Engineer: The target is the FaeA-like protein from Pantoea: MKNLAYKIQCEAKWNQLQETEKKPKMKDVMMCLIKRQAEGIMTRDVADECDMSIYAARNWLLKLENNGLLKKEPGRKSCKWFIL

The starting nanobody, numbered sequentially rather than by an antibody scheme, is: EVQLVESGGGVVQPGGSLRLSCAASGFTFRDYDIAWYRQAAGIERELIASINPRGKPHYVDSVKGRFTISRDNSENTMYLQMNSLRAEDTGLYYCALFDEDYGDTYYWGQGTLVTVSS

Predicted structure:
Amino acid sequence: MKNLAYKIQCEAKWNQLQETEKKPKMKDVMMCLIKRQAEGIMTRDVADECDMSIYAARNWLLKLENNGLLKKEPGRKSCKWFIL
Amino acid sequence: EVQLVESGGGVVQPGGSLRLSCAASGFTFRDYDIAWYRQAAGIERELIASINPRGKPHYVDSVKGRFTISRDNSENTMYLQMNSLRAEDTGLYYCALFDEDYGDTYYWGQGTLVTVSS
Repeated sequence: MKNLAYKIQCEAKWNQLQETEKKPKMKDVMMCLIKRQAEGIMTRDVADECDMSIYAARNWLLKLENNGLLKKEPGRKSCKWFIL
Repeated sequence: EVQLVESGGGVVQPGGSLRLSCAASGFTFRDYDIAWYRQAAGIERELIASINPRGKPHYVDSVKGRFTISRDNSENTMYLQMNSLRAEDTGLYYCALFDEDYGDTYYWGQGTLVTVSS
């Protein structure tokens, strides 16, 4: 039940992206955010779950933020990310 | 306070090898992921490799199989072994520290120049 709901939500967000901006790795990152949407997720947790460097994870998260799909935690300097 | 100093750059023929070093100070090196970036003329810096505190590396596709990142936590030093160098590898190579705890701050070295020319 939760996995199907997460997949549906992910596909809805995916369809908001311009076709030229769609990259397969972005779905993996979005799923991490969707599964943790109540509490948010740290860049390091994305890196660990998606088997990528913290540097690469940061780049993907910035791309998603620039596309309006997520935001940083308000008023803090440390990076928790939330799906919109 | 955080200092990153690159060395080992030079001029090399295509197919050649170079080993870059990054000497780190001003932070607890063994606790942080650290990375190599490169910058070709007229292009923004690009991530090429990174290594976590336990020595697990990650590479971009363009350098996989040719470059090897490593670290020596007892010497506070990161390395990049570059083999099978190509003209497109020419650029300024930077070591980088990303500090997510303090406003997503990157710390950069001054860079070391790698020139691959026939």

Analyst: All structures and binding outcomes here are computed, not measured.

Engineer: The first round changes binder alanine 35 to phenylalanine, lysine 56 to tyrosine and phenylalanine 98 to methionine. With only those differences, would binding stay the same?

Analyst: No, predicted binding drops sharply. Originally, Ala35 and Phe98 both rest against target Tyr55, and Lys56 forms a salt bridge with target Asp51. The variant has no reliable pose. Crowding around Tyr55 is plausible, but no single substitution can be blamed.

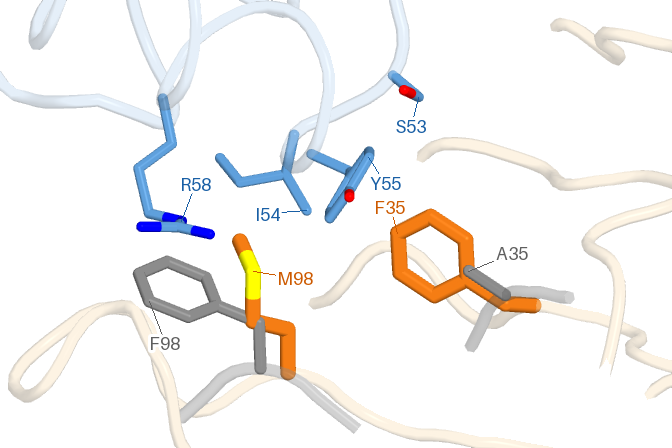
Binder phenylalanine 98 to methionine and alanine 35 to phenylalanine, with old side chains gray, new ones orange, and target Ser53, Ile54, Tyr55 and Arg58 blue. In every panel, a dashed line is a polar contact in that particular model; the text goes by what most predictions agree on, which may be fewer bonds.

Engineer: Does binder aspartate 101 to alanine undermine what the running best does well?

Analyst: No, it is predicted to keep pace. Asp101, in CDR3, has no lasting contact with the target, and alanine only grazes target Arg76 and Lys77. The acid seems dispensable, though the start remains the running best.

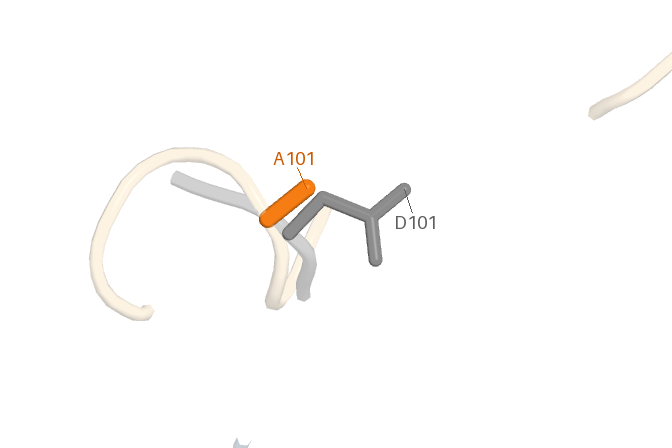
Binder aspartate 101 to alanine, with no target residue near enough to draw.

Engineer: Could binder aspartate 33 to phenylalanine, phenylalanine 98 to tyrosine and aspartate 104 to leucine cost some grip?

Analyst: Yes, the modelled grip loosens greatly. Asp33 pairs with target Arg44, and Asp104 with target Arg58 and Lys72. Hydrophobic replacements cannot make those salt bridges, which may be why the variant cannot be placed confidently. The added hydroxyl at 98 could also contribute.

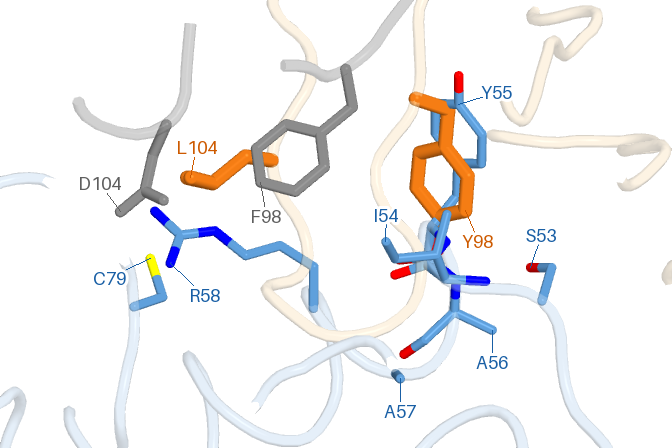
Binder aspartate 104 to leucine and phenylalanine 98 to tyrosine, overlaid on the earlier pose near target Ile54, Tyr55, Arg58 and Cys79.

Engineer: I need a binder at least as good as the running best. Does changing its glutamate 100 to aspartate clear that bar?

Analyst: No, it falls short in the predictions. Glu100 makes a salt bridge to target Arg44. Aspartate keeps the charge but is one carbon shorter, so reach may matter, although the variant's pose is too uncertain to confirm it.

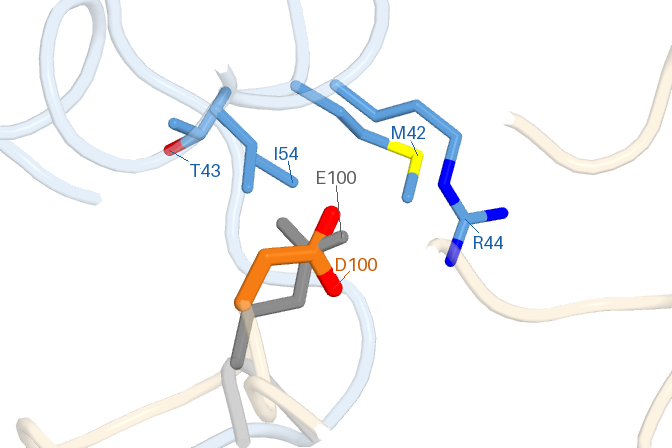
Binder glutamate 100 to aspartate, beside target Met42, Thr43, Arg44 and Ile54.

Engineer: Explain briefly how binder alanine 35 to valine changes binding.

Analyst: It erodes predicted binding. The methyl group of Ala35, in CDR1, lies against target Tyr55, and valine yields no dependable pose. I infer that there is little room for a larger side chain.

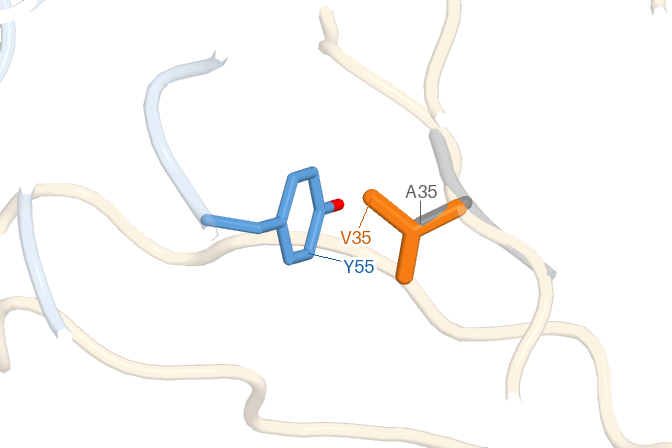
Binder alanine 35 to valine, overlaid on the earlier pose beside target Tyr55.

Engineer: If binder histidine 58 to tyrosine and aspartate 101 to alanine were the only differences, would binding remain the same?

Analyst: No, it is expected to increase, making this the running best. In CDR2, Tyr58 keeps histidine's packing against target Met52 and Ser53 and extends it to Asp51. Ala101 just brushes target Cys79. Meanwhile, binder Glu100 trades its salt bridge for hydrogen bonds and packing with target Thr43. Since Ala101 alone is neutral, the gain probably comes from Tyr58 or the combination.

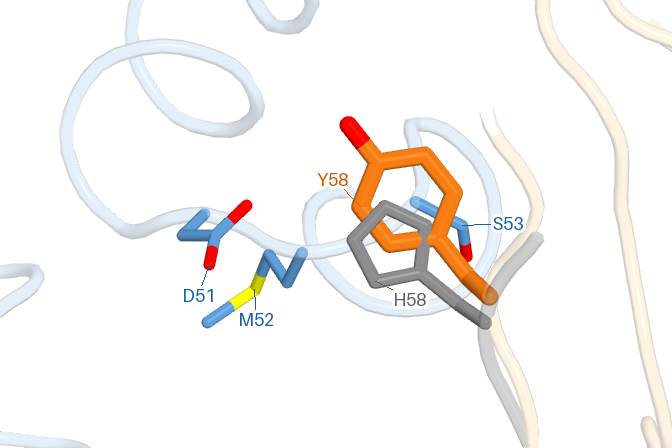
Binder histidine 58 to tyrosine, beside target Asp51, Met52 and Ser53.

Engineer: Do binder leucine 97 to valine and phenylalanine 98 to aspartate undermine that design?

Analyst: Yes, severely, according to the predictions. Leu97 only skims target Tyr55, whereas Phe98 lies against target Tyr55 and Arg58. No convincing pose emerges. Swapping a ring for a small charged group likely removes useful packing, though Val97 is not tested alone.

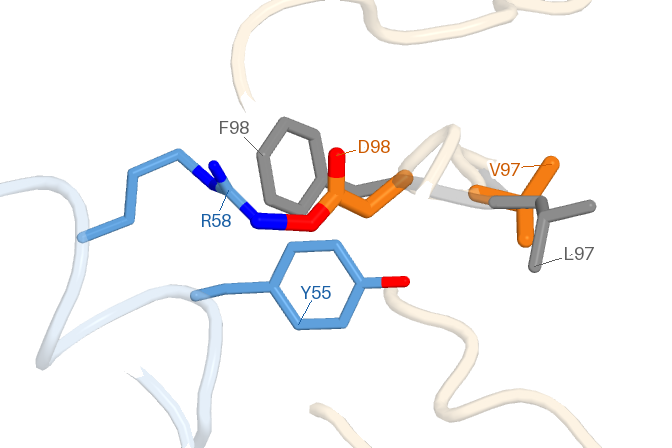
Binder phenylalanine 98 to aspartate and leucine 97 to valine, near target Tyr55 and Arg58.

Engineer: Could binder aspartate 33 to glycine, alanine 35 to tyrosine and phenylalanine 98 to glutamine loosen the grip?

Analyst: Yes, the predicted grip is far weaker. All three original residues touch target Tyr55, and Asp33 also pairs with target Arg44. The variant's placement is unresolved. Lost charge, added bulk and a missing ring could each play a part.

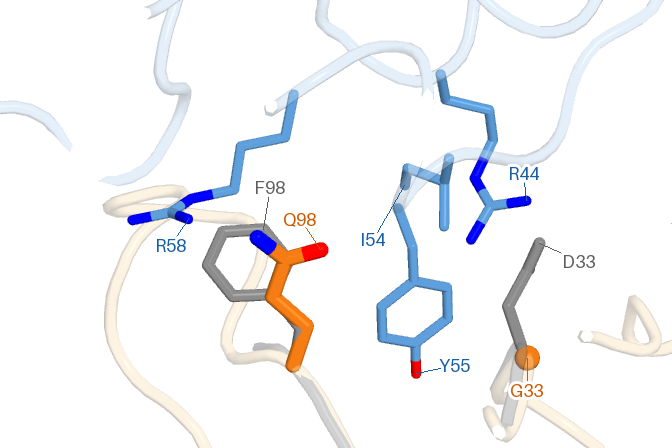
Binder phenylalanine 98 to glutamine and aspartate 33 to glycine, overlaid on the earlier pose near target Arg44, Ile54, Tyr55 and Arg58.

Engineer: Does a binder with aspartate 33 to glutamine, isoleucine 34 to methionine and phenylalanine 98 to glutamine at least match the running best?

Analyst: No, its computed binding falls far short. Ile34 has only a glancing contact with target Tyr55, so I suspect the other two more. Glutamine offers neither Asp33's charge for target Arg44 nor Phe98's flat surface for Tyr55. Without a trustworthy pose, that remains an inference.

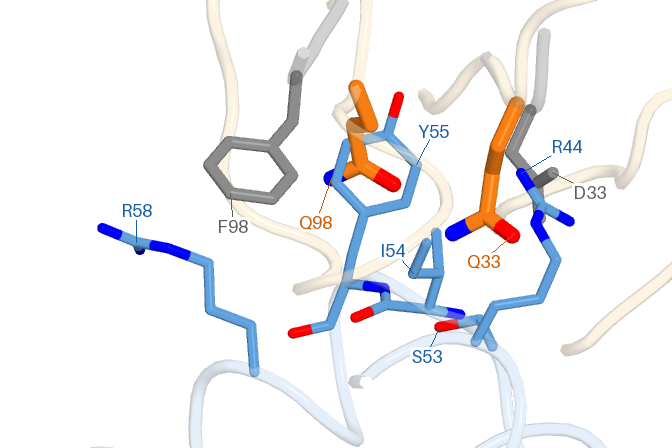
Binder aspartate 33 to glutamine and phenylalanine 98 to glutamine, overlaid on the earlier pose near target Arg44, Ile54, Tyr55 and Arg58.

Engineer: What do binder isoleucine 34 to valine, tyrosine 58 to histidine and tyrosine 106 to leucine do?

Analyst: They boost predicted binding, and all three join Ala101 in the running best. Val34 still hardly meets target Tyr55, Leu106 keeps tyrosine's contacts with target Tyr55 and Arg58, and the restored His58 gives up target Asp51.

Elsewhere, binder Glu100 regains its salt bridge to target Arg44 and settles against Ile54, dropping its hydrogen bonds to Thr43. Binder Phe98 now reaches that threonine, while binder Ser50 leaves target Tyr55. The overall fit may be better, but no one substitution earns the credit.

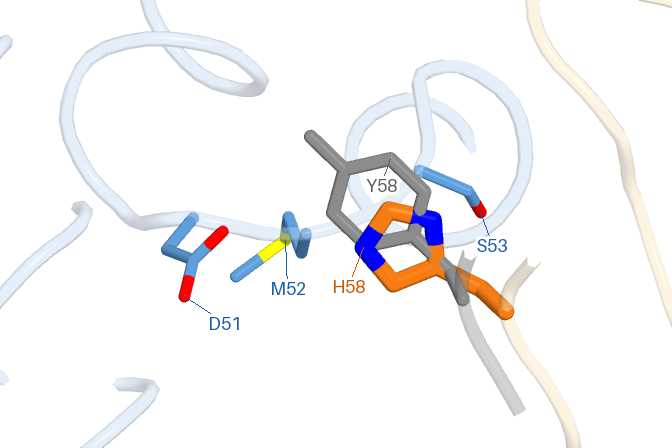
Binder tyrosine 58 to histidine, beside target Asp51, Met52 and Ser53.

Engineer: With binder aspartate 33 to tyrosine as the only difference, would binding hold steady?

Analyst: No, it is predicted to fall steeply. Asp33 forms a salt bridge with target Arg44, leans on Ile54 and makes a backbone hydrogen bond to Tyr55. Tyrosine gives no credible pose. This round isolates position 33 and suggests that a compact acid suits the spot beside the arginine.

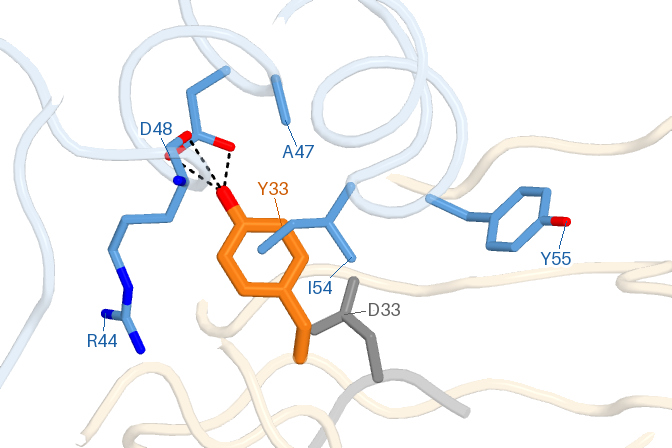
Binder aspartate 33 to tyrosine, near target Arg44, Ala47, Asp48, Ile54 and Tyr55.

Engineer: Does binder threonine 105 to tyrosine undermine the running best?

Analyst: Yes, modelled binding suffers badly. Thr105 only grazes target Arg58, while Tyr105 presses against target Tyr55 and the pose shifts. Binder Asp33 loses its backbone hydrogen bond to Tyr55, and binder Ala35 and Tyr37 lose their packing against it. Binder Asp31 and Pro53 now meet target Arg44, and binder Arg54 pairs with target Asp48, but these apparently cannot make up the loss.

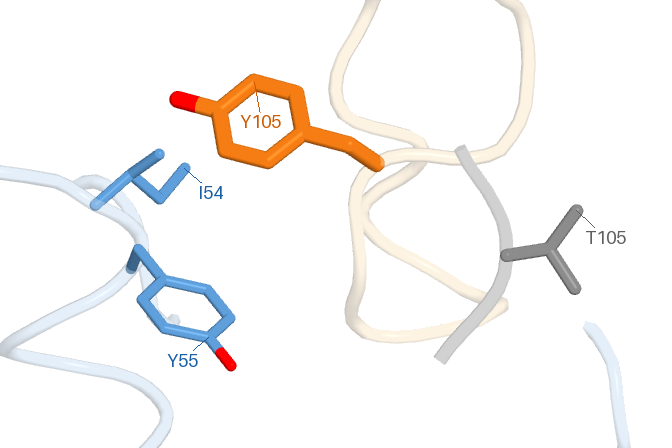
Binder threonine 105 to tyrosine, with the old binder overlaid on the new pose near target Ile54 and Tyr55.

Engineer: Could leucine 106 to valine cost the binder some grip?

Analyst: Yes, the predicted grip loosens. Leu106 spans target Tyr55 and Arg58, whereas Val106 keeps only Arg58. Valine is probably too short to reach both, as leucine and tyrosine can.

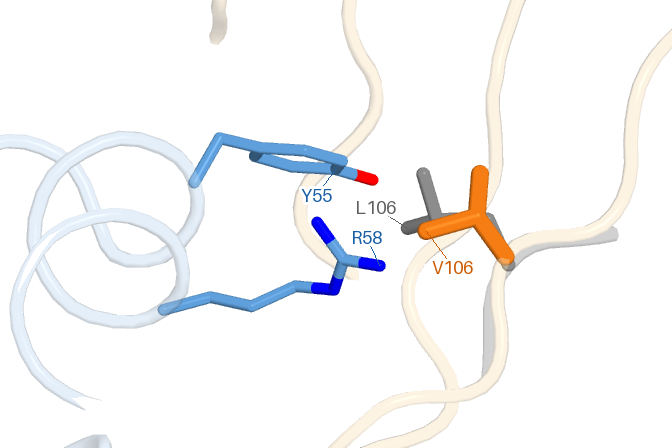
Binder leucine 106 to valine, beside target Tyr55 and Arg58.

Engineer: Does a binder with lysine 56 to asparagine and alanine 101 to aspartate clear the bar set by the running best?

Analyst: No, it is expected to fall short. Asn56 loses lysine's salt bridge to target Asp51 and finds no stable partner. In the running best, Ala101 shares a backbone-to-backbone hydrogen bond with target Gly75, whereas Asp101 merely brushes target Lys77 and Ser78.

Binder Glu100 also loses its backbone bond with target Cys79, and binder Asp104 its packing against target Leu62 and Lys72. New contacts, including a backbone bond from binder Gly103 to target Lys77, do not seem to compensate. The earlier neutral swap at 101 points toward Lys56, but this loop's contacts have since changed, so either substitution could matter.

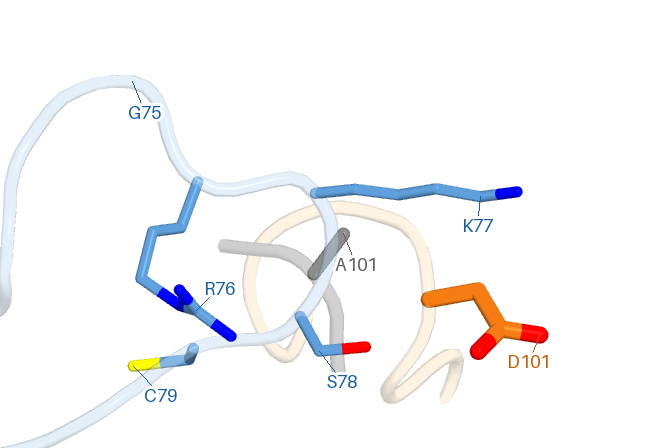
Binder alanine 101 to aspartate, near target Gly75, Arg76, Lys77, Ser78 and Cys79.

Engineer: Briefly, how does binder tyrosine 102 to arginine change binding?

Analyst: It boosts computed binding, and Arg102 enters the running best. Tyr102 lightly touches target Lys72, Pro74 and Cys79, and arginine only skims Lys72 and Cys79. These contacts do not explain the gain.

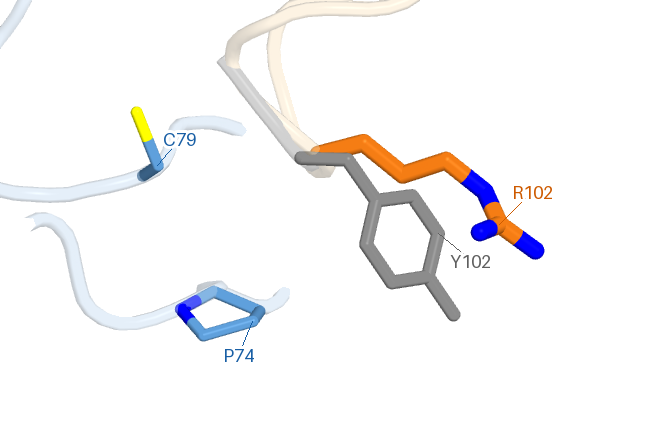
Binder tyrosine 102 to arginine, near target Pro74 and Cys79.

Engineer: Would binding stay the same with binder aspartate 33 to asparagine, alanine 35 to lysine and aspartate 104 to isoleucine?

Analyst: No, a large decrease is predicted. The variant gives up the acids that pair with target Arg44 and Lys72, and puts a long, charged side chain where alanine meets target Tyr55. Any of these might account for its lack of a settled pose.

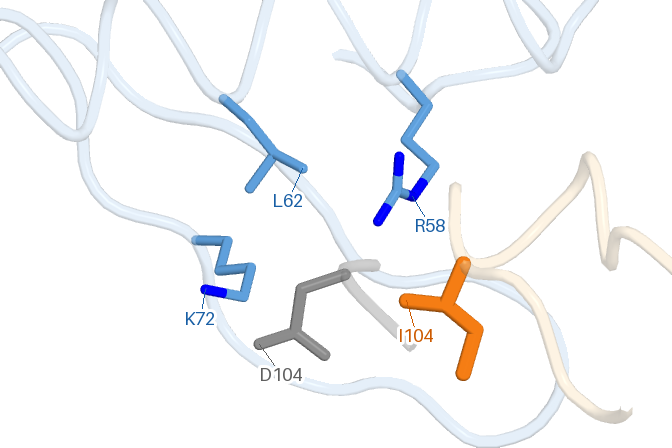
Binder aspartate 104 to isoleucine, overlaid on the earlier pose near target Arg58, Leu62 and Lys72.

Engineer: Do binder glutamate 100 to phenylalanine and arginine 102 to methionine undermine the running best?

Analyst: Yes, predicted binding is much poorer. Glu100 pairs with target Arg44, rests on Ile54 and bonds backbone to backbone with Cys79, while binder Arg102 makes only faint contact. The variant cannot be positioned reliably. The lost salt bridge is a likely cause, but position 102 also affects the outcome on its own.

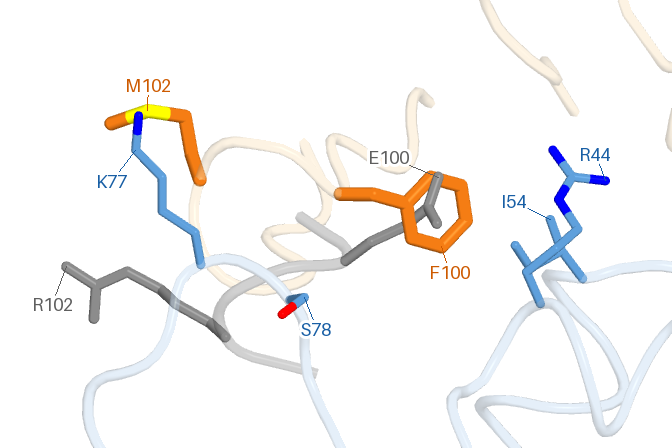
Binder glutamate 100 to phenylalanine and arginine 102 to methionine, near target Arg44, Ile54, Lys77 and Ser78.

Engineer: Which design is best overall?

Analyst: The one carrying isoleucine 34 to valine, aspartate 101 to alanine, tyrosine 102 to arginine and tyrosine 106 to leucine. It is predicted to bind far better than the start, with moderate confidence in its interface. Its sequence is: EVQLVESGGGVVQPGGSLRLSCAASGFTFRDYDVAWYRQAAGIERELIASINPRGKPHYVDSVKGRFTISRDNSENTMYLQMNSLRAEDTGLYYCALFDEARGDTLYWGQGTLVTVSS

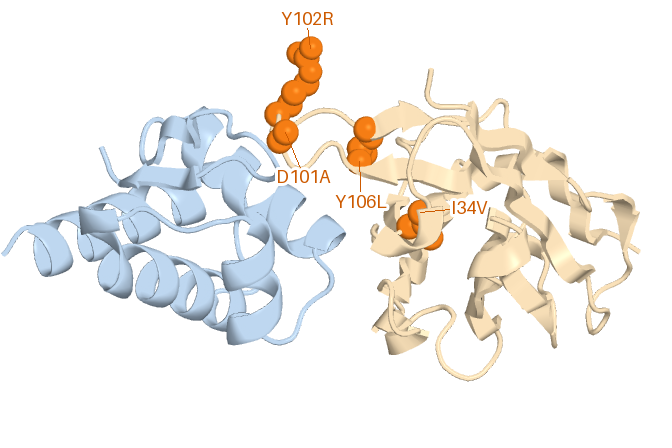
The whole final complex, with the target pale blue, the binder pale orange and side chains that differ from the start as orange spheres.

Engineer: What does this target want from a binder?

Analyst: The predictions favor a close fit around target Tyr55, built from a small binder Ala35, an aromatic Phe98 and a side chain with leucine's reach at 106. Binder Tyr37, Leu47, Ser50 and the backbone of Ala96 complete that site, though they are never varied.

They also favor matched charges around it: binder Asp33 and Glu100 for target Arg44, binder Asp104 for target Lys72, and binder Lys56 for target Asp51. Single substitutions support the first two, while the others change only in combinations. Histidine and tyrosine at binder position 58 both fit against target Met52 and Ser53. Binder Ala101 lies along the backbone of target Gly75 and Lys77, and arginine is preferred to tyrosine at 102 for unclear reasons.

The predictions argue against enlarging binder Ala35, replacing Phe98, removing the paired acids or shortening the side chains at 100 and 106. They also disfavor tyrosine at 105, whose new contact with target Tyr55 comes at the expense of the fit already there.